# Editing a minibinder against a CGNR zinc finger protein

The target is a zinc finger CGNR domain-containing protein from Streptosporangiaceae.

Target sequence: MTLTALDGQRFRFDAGTLCLEFLLTGAIEPGERLREPADFVAWIGRSRLDVEGDVLAGQGDLVAAERLRGAIRHLAERAARREGYDTADLRALNEAAAAPPPVPVIGAALERGWSYPVTATQFLSAVARDAIELFSGPLVRRVRRCAGERCPLLFLDTSRPGNRRWCSMSRCGNRQKLRTRRA

Starting binder: GETYTREEAREIIREIMEDNAQQYLLAEEAEEFIRFFDRILADEGFFDEYMPEDDFKNFLKERLGLSESDAEDFYETYVNLVEEFRGALYN

Predicted starting complex, target first:
Amino acid sequence: MTLTALDGQRFRFDAGTLCLEFLLTGAIEPGERLREPADFVAWIGRSRLDVEGDVLAGQGDLVAAERLRGAIRHLAERAARREGYDTADLRALNEAAAAPPPVPVIGAALERGWSYPVTATQFLSAVARDAIELFSGPLVRRVRRCAGERCPLLFLDTSRPGNRRWCSMSRCGNRQKLRTRRA
Amino acid sequence: GETYTREEAREIIREIMEDNAQQYLLAEEAEEFIRFFDRILADEGFFDEYMPEDDFKNFLKERLGLSESDAEDFYETYVNLVEEFRGALYN
């Protein structure tokens, strides 16, 4: 996903998984991205689920999104620091995951798609289920927070060496090197 | 502090690309990438023209086993660094 920093720099960020990508709805300037249902519809269409058809979202979905996002952020921040967890965050995951996720379909040309409309409740269930898989499995050890000064970005390090330190090669990595040379 | 010689700019760009290679590639693959990138750096036209995107990305994917997404990130990083330093050579 392409992000824009405060200085106007555009850069690519790969969160590595759906649940960490979802944190971008409230982790990056200008802060909250889901202010009305139409924002959520647009977000779902940009997400890594490849939702191309009709999406339905309501006001209550914004409240549910904020709650689930907070739980995932807390879990991911603690995982990145190798710390324990709050059971309230686990309850939030389980509650969202209980709803049905988007329903996959297969077309006559064997193409994969979704049963439309996709609802925001279904989307939040997919996010929560992705978080359950991440935090309950061995990949939790690869949850990272960008090493850049004051960078809030959390990602799953899917690199083969497992040595990814920066949200983006072209943003926090470059800025650190340039500061070092100028000093 | 924002102006660089071409030699300084090449050195900084090399260091950044090497650090990225060490993060995303196994040690032997990172060394191979660095040799590849050193040939690009040595070109007198390094700041004037980019290596073609498909040639760059295909080396990373086919020779070094990177995903299309990571190969894209490497190329964009290289281009963005050249763009940034090209502007700083003439402040």

Every structure and binding outcome here comes from computation, with no experimental measurement behind it.

## I to V at position 16, Y to V at position 24, F to E at position 85

Binder I16 rests against target K177, Y24 against target R164 and M169, and F85 against target L178. What happens when all three shrink?

Result: The prediction is about level, and the starting design stays. V16 keeps its contact, V24 retains target M169 but loses a hydrogen bond to R164, and E85 has no stable partner. A new salt bridge from binder D70 to target R164 may offset the losses.

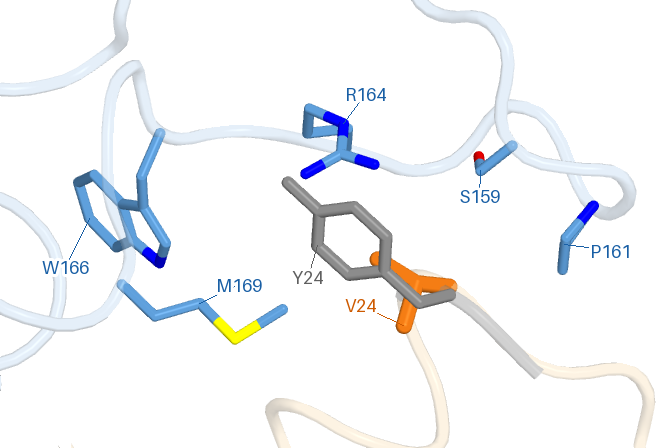
Y to V at position 24, with the old side chain gray, the new one orange, and target residues including S159, R164 and M169 blue. Here and below, any dashes link polar atoms that lie close in one sampled model; the text follows the consensus of the predictions, so the two can differ.

## D to E at position 19, Q to E at position 23

On the binder's first helix, D19 pairs with target R165 and touches K177, while Q23 meets target S159 and N163 through R165. How do two glutamates fare here?

Result: This variant comes out ahead in the prediction, and both edits carry forward. E19 forms a salt bridge with target R181, while E23 forms one with target K177 and hydrogen-bonds to W166. Longer reach at 19 and added charge at 23 probably suit this basic patch, though their contributions cannot be separated.

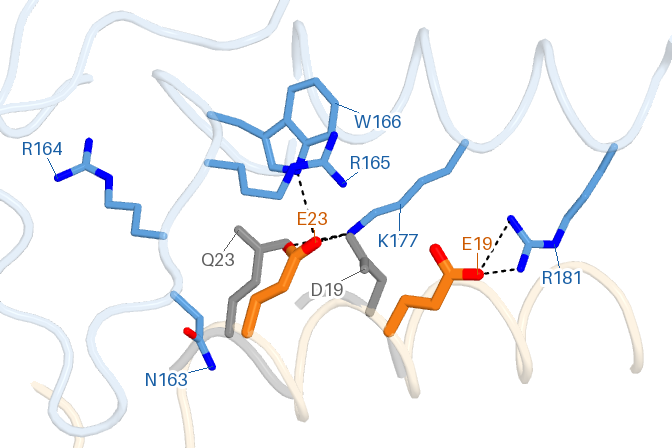
D to E at position 19 and Q to E at position 23, with target R165, W166, K177 and R181.

## I to F at position 12, E to F at position 15, E to M at position 76

Binder I12 touches target R181, while E15 and E76 form salt bridges with target R181 and R12, respectively. Can large nonpolar side chains take over?

Result: The variant falls behind the best design so far in the prediction and is dropped. It cannot be placed reliably on the target, so its contacts are unknown. Removing two acids that face arginines is a plausible cause.

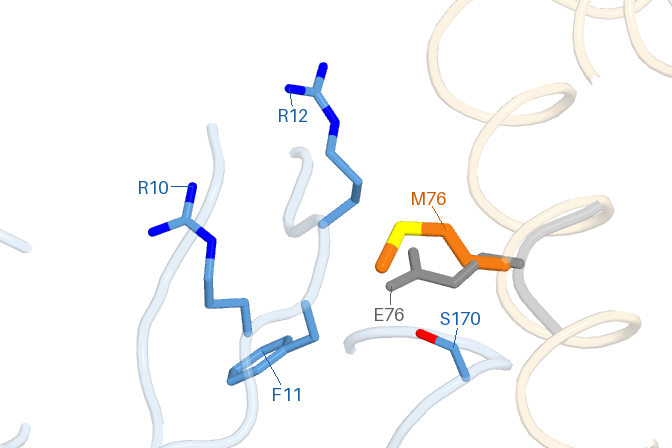
E to M at position 76, with target R10, F11, R12 and S170.

## I to Q at position 12, E to D at position 19, E to K at position 29

Binder I12 and E19 both meet target R181, and E29, on the second helix, pairs with target R160. What follows from a polar replacement, a shorter acid and a reversed charge?

Result: The prediction puts this variant far behind, with no dependable binding arrangement, and it is discarded. K29 may repel target R160, but the other edits could share the blame.

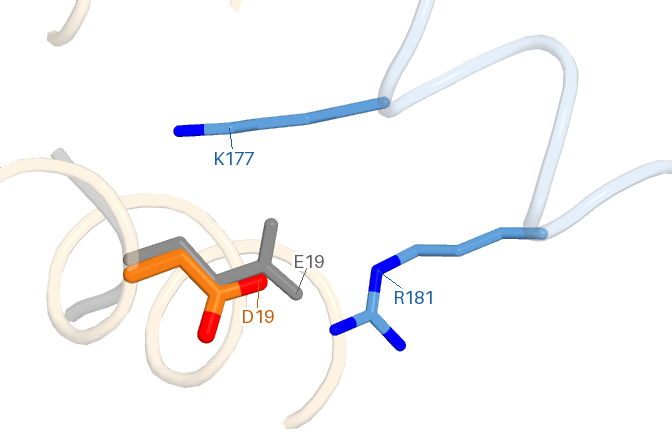
E to D at position 19, with target K177 and R181.

## N to H at position 20

Binder N20, on the first helix, touches target M169 and hydrogen-bonds to K177. How does a histidine ring fit?

Result: Histidine comes out ahead in the prediction and is kept. H20 nestles against target M169, G173 and K177 and hydrogen-bonds to N174, while binder E19 gains a salt bridge to target K177. The ring likely fills space beside the target's glycine, which has no side chain, while still offering a polar atom.

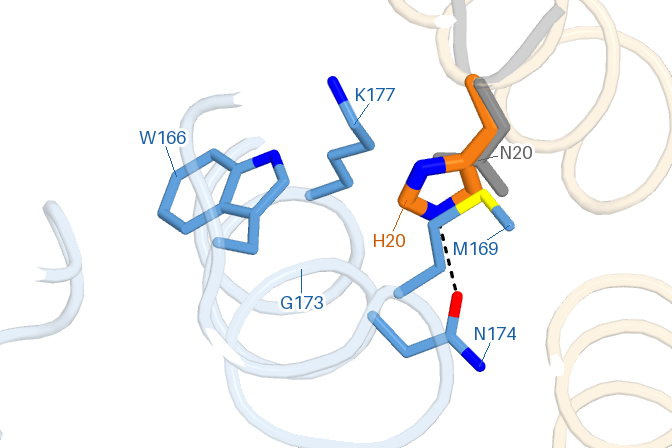
N to H at position 20, with target M169, G173, N174 and K177.

## Y to F at position 4, E to R at position 29, E to D at position 72

Binder Y4, in a loop, hydrogen-bonds to target R182, and E29 and E72 pair with target R160 and R12. How much do these arginine contacts depend on the side chain?

Result: The variant comes out behind in the prediction and is set aside. D72 keeps its salt bridge, but F4 only grazes its partner and R29 has none. Binder L64 and G65 also lose their backbone hydrogen bonds to target R160, again suggesting that positive charge at 29 is unwelcome.

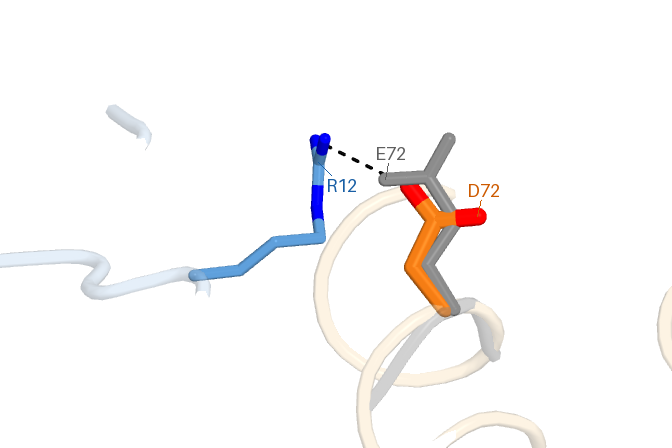
E to D at position 72, with target R12.

## N to F at position 80

Binder N80, on the fourth helix, hydrogen-bonds to the backbone of target S170. What does an aromatic ring do in its place?

Result: It lands behind in the prediction, so N80 stays. F80 reaches target N174 and L178, but the hydrogen bond goes, and binder D73, E76 and T77 each lose a contact. In this setting the ring seems to unsettle its helix's fit.

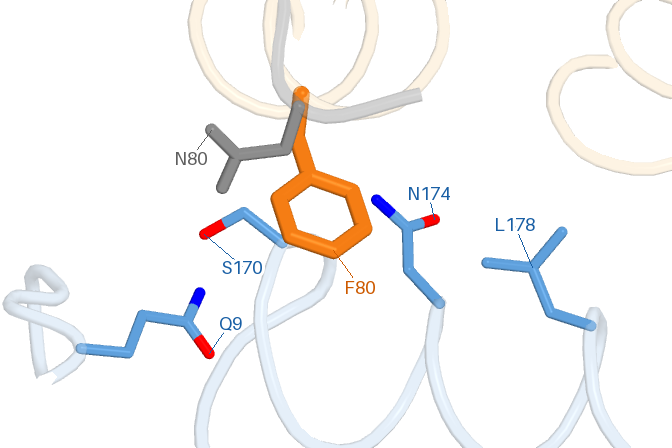
N to F at position 80, with target Q9, S170, N174 and L178.

## A to P at position 27

Binder A27 begins the second helix and has no lasting contact with the target. Does a rigid proline matter here?

Result: The prediction hardly moves, and the edit is not kept. P27 also stays clear of the target, though binder D73 loses contacts with target S168 and M169. Proline is often tolerated at the start of a helix, which may explain the tie.

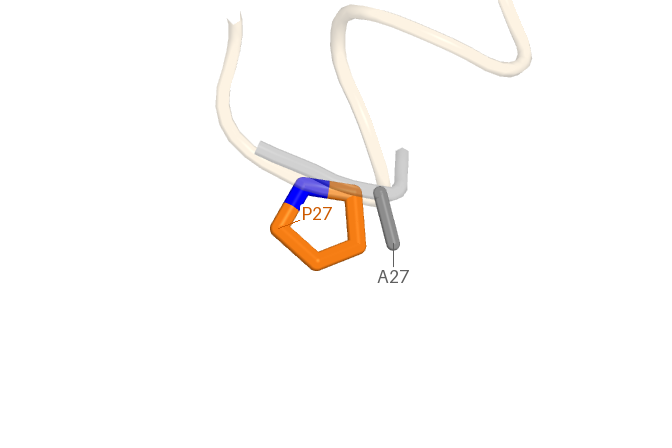
A to P at position 27, with no target residue near enough to draw.

## Q to E at position 22

Binder Q22 sits on the first helix without a regular target partner. What does a negative charge change?

Result: The two designs are roughly even in the prediction, so Q22 remains. E22 merely brushes target P161 and N163, and probably matters little because it finds no positive partner.

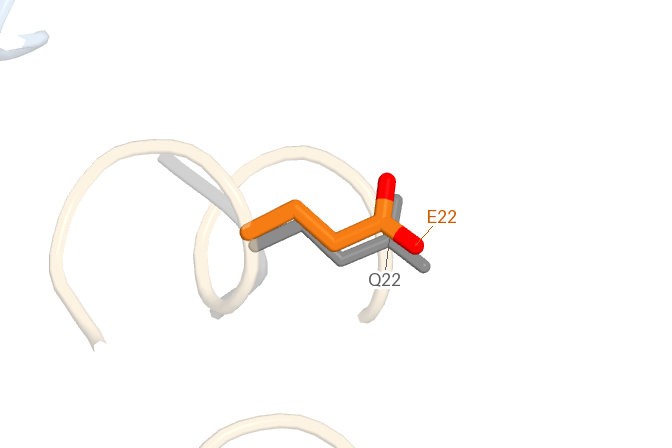
Q to E at position 22, with no target residue within drawing distance.

## E to D at position 15, H to W at position 20, S to Y at position 69

Binder E15 pairs with target R181, H20 hydrogen-bonds to target N174, and S69 skims target D14. How does the interface take a shorter acid and two bulky rings?

Result: This combination comes out far behind in the prediction and is dropped. Y69 leans on target D14, but D15 scarcely reaches target R181. W20 adds contact with target W166 but lacks the N174 bond, and binder E23 loses its own bond to target W166. Tryptophan may crowd the site, though it is not tested alone.

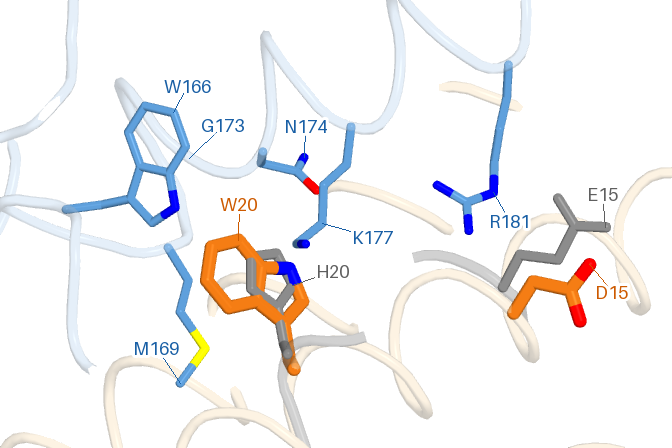
H to W at position 20 and E to D at position 15, with target W166, M169, N174 and R181.

## E to D at position 19, F to M at position 74, E to N at position 76

Binder E19 bridges target K177 and R181, F74 lies against target M169, and E76 pairs with target R12. Can smaller side chains do these jobs?

Result: The prediction is essentially a tie, and the best design so far stands. D19 keeps both salt bridges and M74 still meets target M169, while N76 lets go of target R12. New contacts from binder I12 and D73 may compensate.

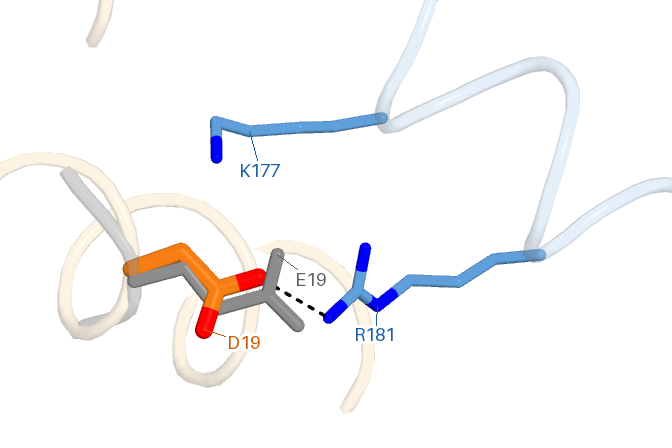
E to D at position 19, beside target K177 and R181.

## E to D at position 2, D to L at position 73, F to Y at position 85

Binder E2 grazes target R182, D73 hydrogen-bonds to target S168 and the M169 backbone, and F85 touches target L178. What happens when polar groups are redistributed this way?

Result: The variant finishes far behind in the prediction and is discarded. The binder shifts, with D2 pairing with target R182, L73 touching target R12 and Y85 hydrogen-bonding to target N174. Leucine's side chain cannot make aspartate's hydrogen bonds, so an anchor may be lost, although the other edits could also move the binder.

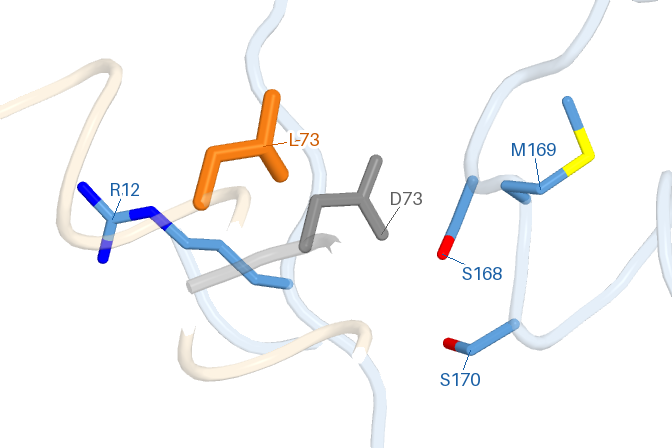
D to L at position 73, with target R12, S168, M169 and S170.

## E to D at position 19, G to Y at position 65, T to M at position 77

Binder E19 pairs with target K177 and R181, the backbone of loop residue G65 bonds to target R160, and T77 sits against target M169, S170 and N174. Is there room for more bulk at 65 and 77?

Result: Far behind in the prediction, this variant yields no trustworthy placement and is dropped. D19 appears in an earlier tie, so suspicion falls on tyrosine straining the loop or methionine overfilling a tight spot.

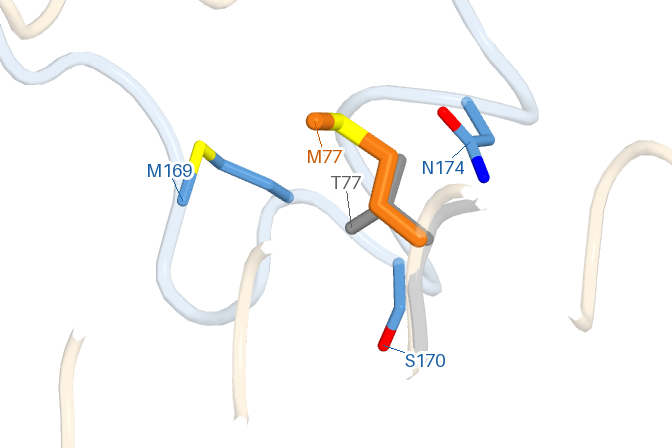
T to M at position 77, with target M169, S170 and N174.

## Q to E at position 22, T to A at position 77, N to F at position 80

Binder Q22 has no firm partner, while T77 and N80 both hydrogen-bond to the backbone of target S170. What if both become nonpolar as 22 turns acidic?

Result: This variant comes out far ahead in the prediction, and all three edits carry forward. A77 still touches target M169 and S170 and keeps a backbone bond to N174. F80 now lies against target Q9 and N174, and E22 remains peripheral.

Alone, E22 is neutral and F80 unfavorable. The smaller alanine may let the helix settle so that the ring fits, but no variant isolates it, so the gain belongs to the combination.

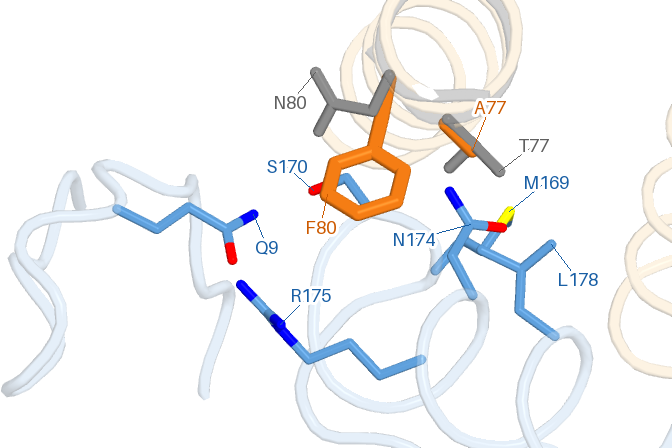
T to A at position 77 and N to F at position 80, with target Q9, M169, S170 and N174.

## L to E at position 26

Binder L26, in the loop after the first helix, rests on target R160. Will an acid pair with that arginine?

Result: Little changes in the prediction, and L26 stays. E26 touches target R160 without forming a salt bridge, which may be why the charge adds nothing evident.

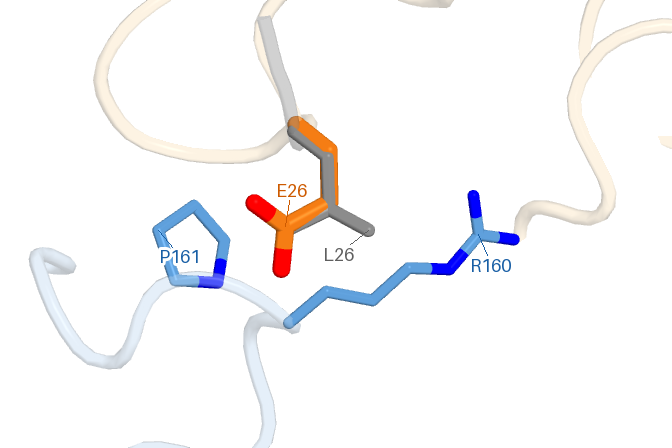
L to E at position 26, with target R160 and P161.

## A to K at position 88

Binder A88 lies beyond the fourth helix, with no persistent target contact. What does lysine do there?

Result: The variant draws level in the prediction and is not adopted. K88 sits near the like-charged target R182, but a flexible loop position may soften the repulsion.

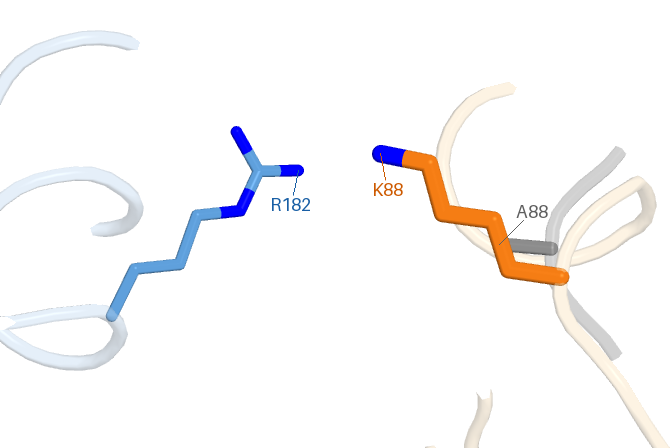
A to K at position 88, with target R182.

## L to E at position 26, F to M at position 74, A to K at position 88

Binder L26 touches target R160, F74 touches target M169, and A88 is free. Each edit has appeared in a tied variant, so what do they do together?

Result: Together they come out ahead in the prediction and are kept. E26 moves onto target P161, M74 stays on target M169, and K88 remains near target R182. Binder D73 gains a hydrogen bond to target S170, but the contacts do not clearly explain the improvement.

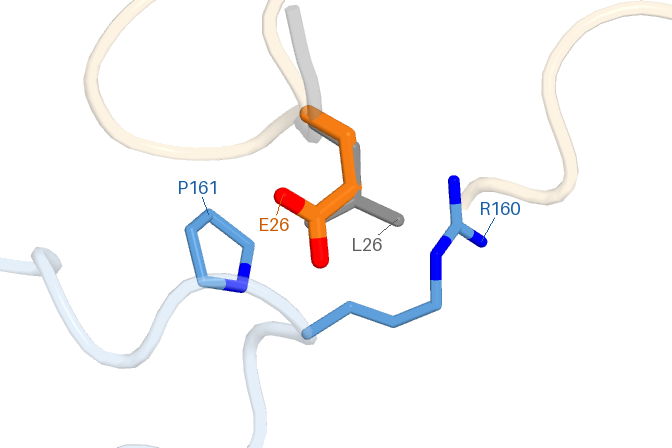
L to E at position 26, beside target R160 and P161.

## I to V at position 16, E to T at position 76, L to M at position 81

Binder I16 touches target K177, L178 and R181, E76 pairs with target R12, and L81 meets target N174 and L178. How sensitive are these sites to shape and charge?

Result: Neither design pulls ahead in the prediction, and the edits are left out. V16 retains only target K177, M81 only target N174, and T76 turns to target S170. A new hydrogen bond from binder H20 to target K177 may help balance the losses.

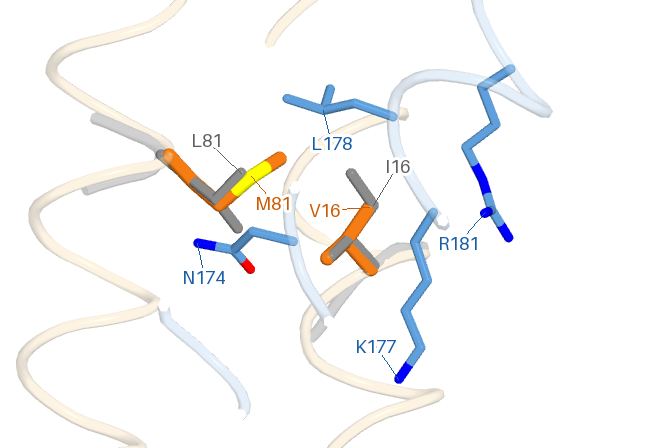
I to V at position 16 and L to M at position 81, with target N174, K177, L178 and R181.

## What this target wants from a binder

The best design overall is the variant that adds E26, M74 and K88 to the earlier E19, H20, E22, E23, A77 and F80. It comes out far ahead of the start in the prediction, with a confidently modelled interface.

Final binder: GETYTREEAREIIREIMEEHAEEYLEAEEAEEFIRFFDRILADEGFFDEYMPEDDFKNFLKERLGLSESDAEDMYEAYVFLVEEFRGKLYN

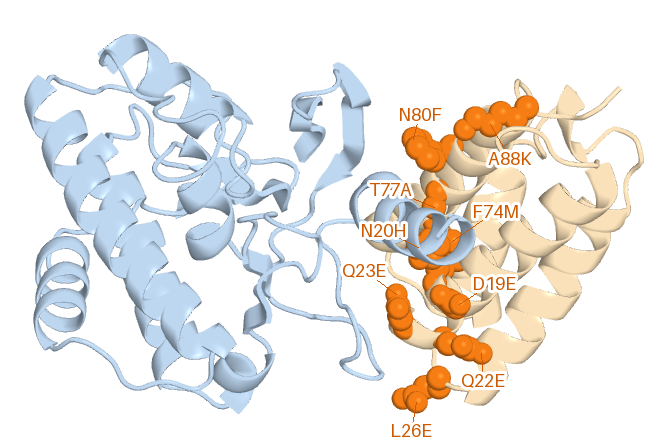
The final complex, with the target pale blue, the binder pale orange and side chains that differ from the start as orange spheres.

The predictions favor an interface carried by the binder's first and fourth helices, with acids facing the target's basic residues. Binder E15, E19 and E23 engage target R181 and K177, E29 engages target R160, E72 and E76 engage target R12, and E84 engages target R182. There is some latitude, since variants with aspartate at 19 or no acid at 76 can hold level.

Around target M169, S170 and N174, they favor a close fit from the binder: histidine at 20, a hydrogen-bonding aspartate at 73, a nonpolar residue at 74, and a small alanine at 77 together with phenylalanine at 80. Nonpolar binder residues 16, 81 and 85 cover target L178.

The predictions disfavor phenylalanine at binder position 80 while threonine remains at 77. They also go against variants with positive charge at 29, a shortened or missing acid at 15, leucine at 73, or much bulkier side chains at 20, 65 or 77, although those warnings all come from edits made in combination.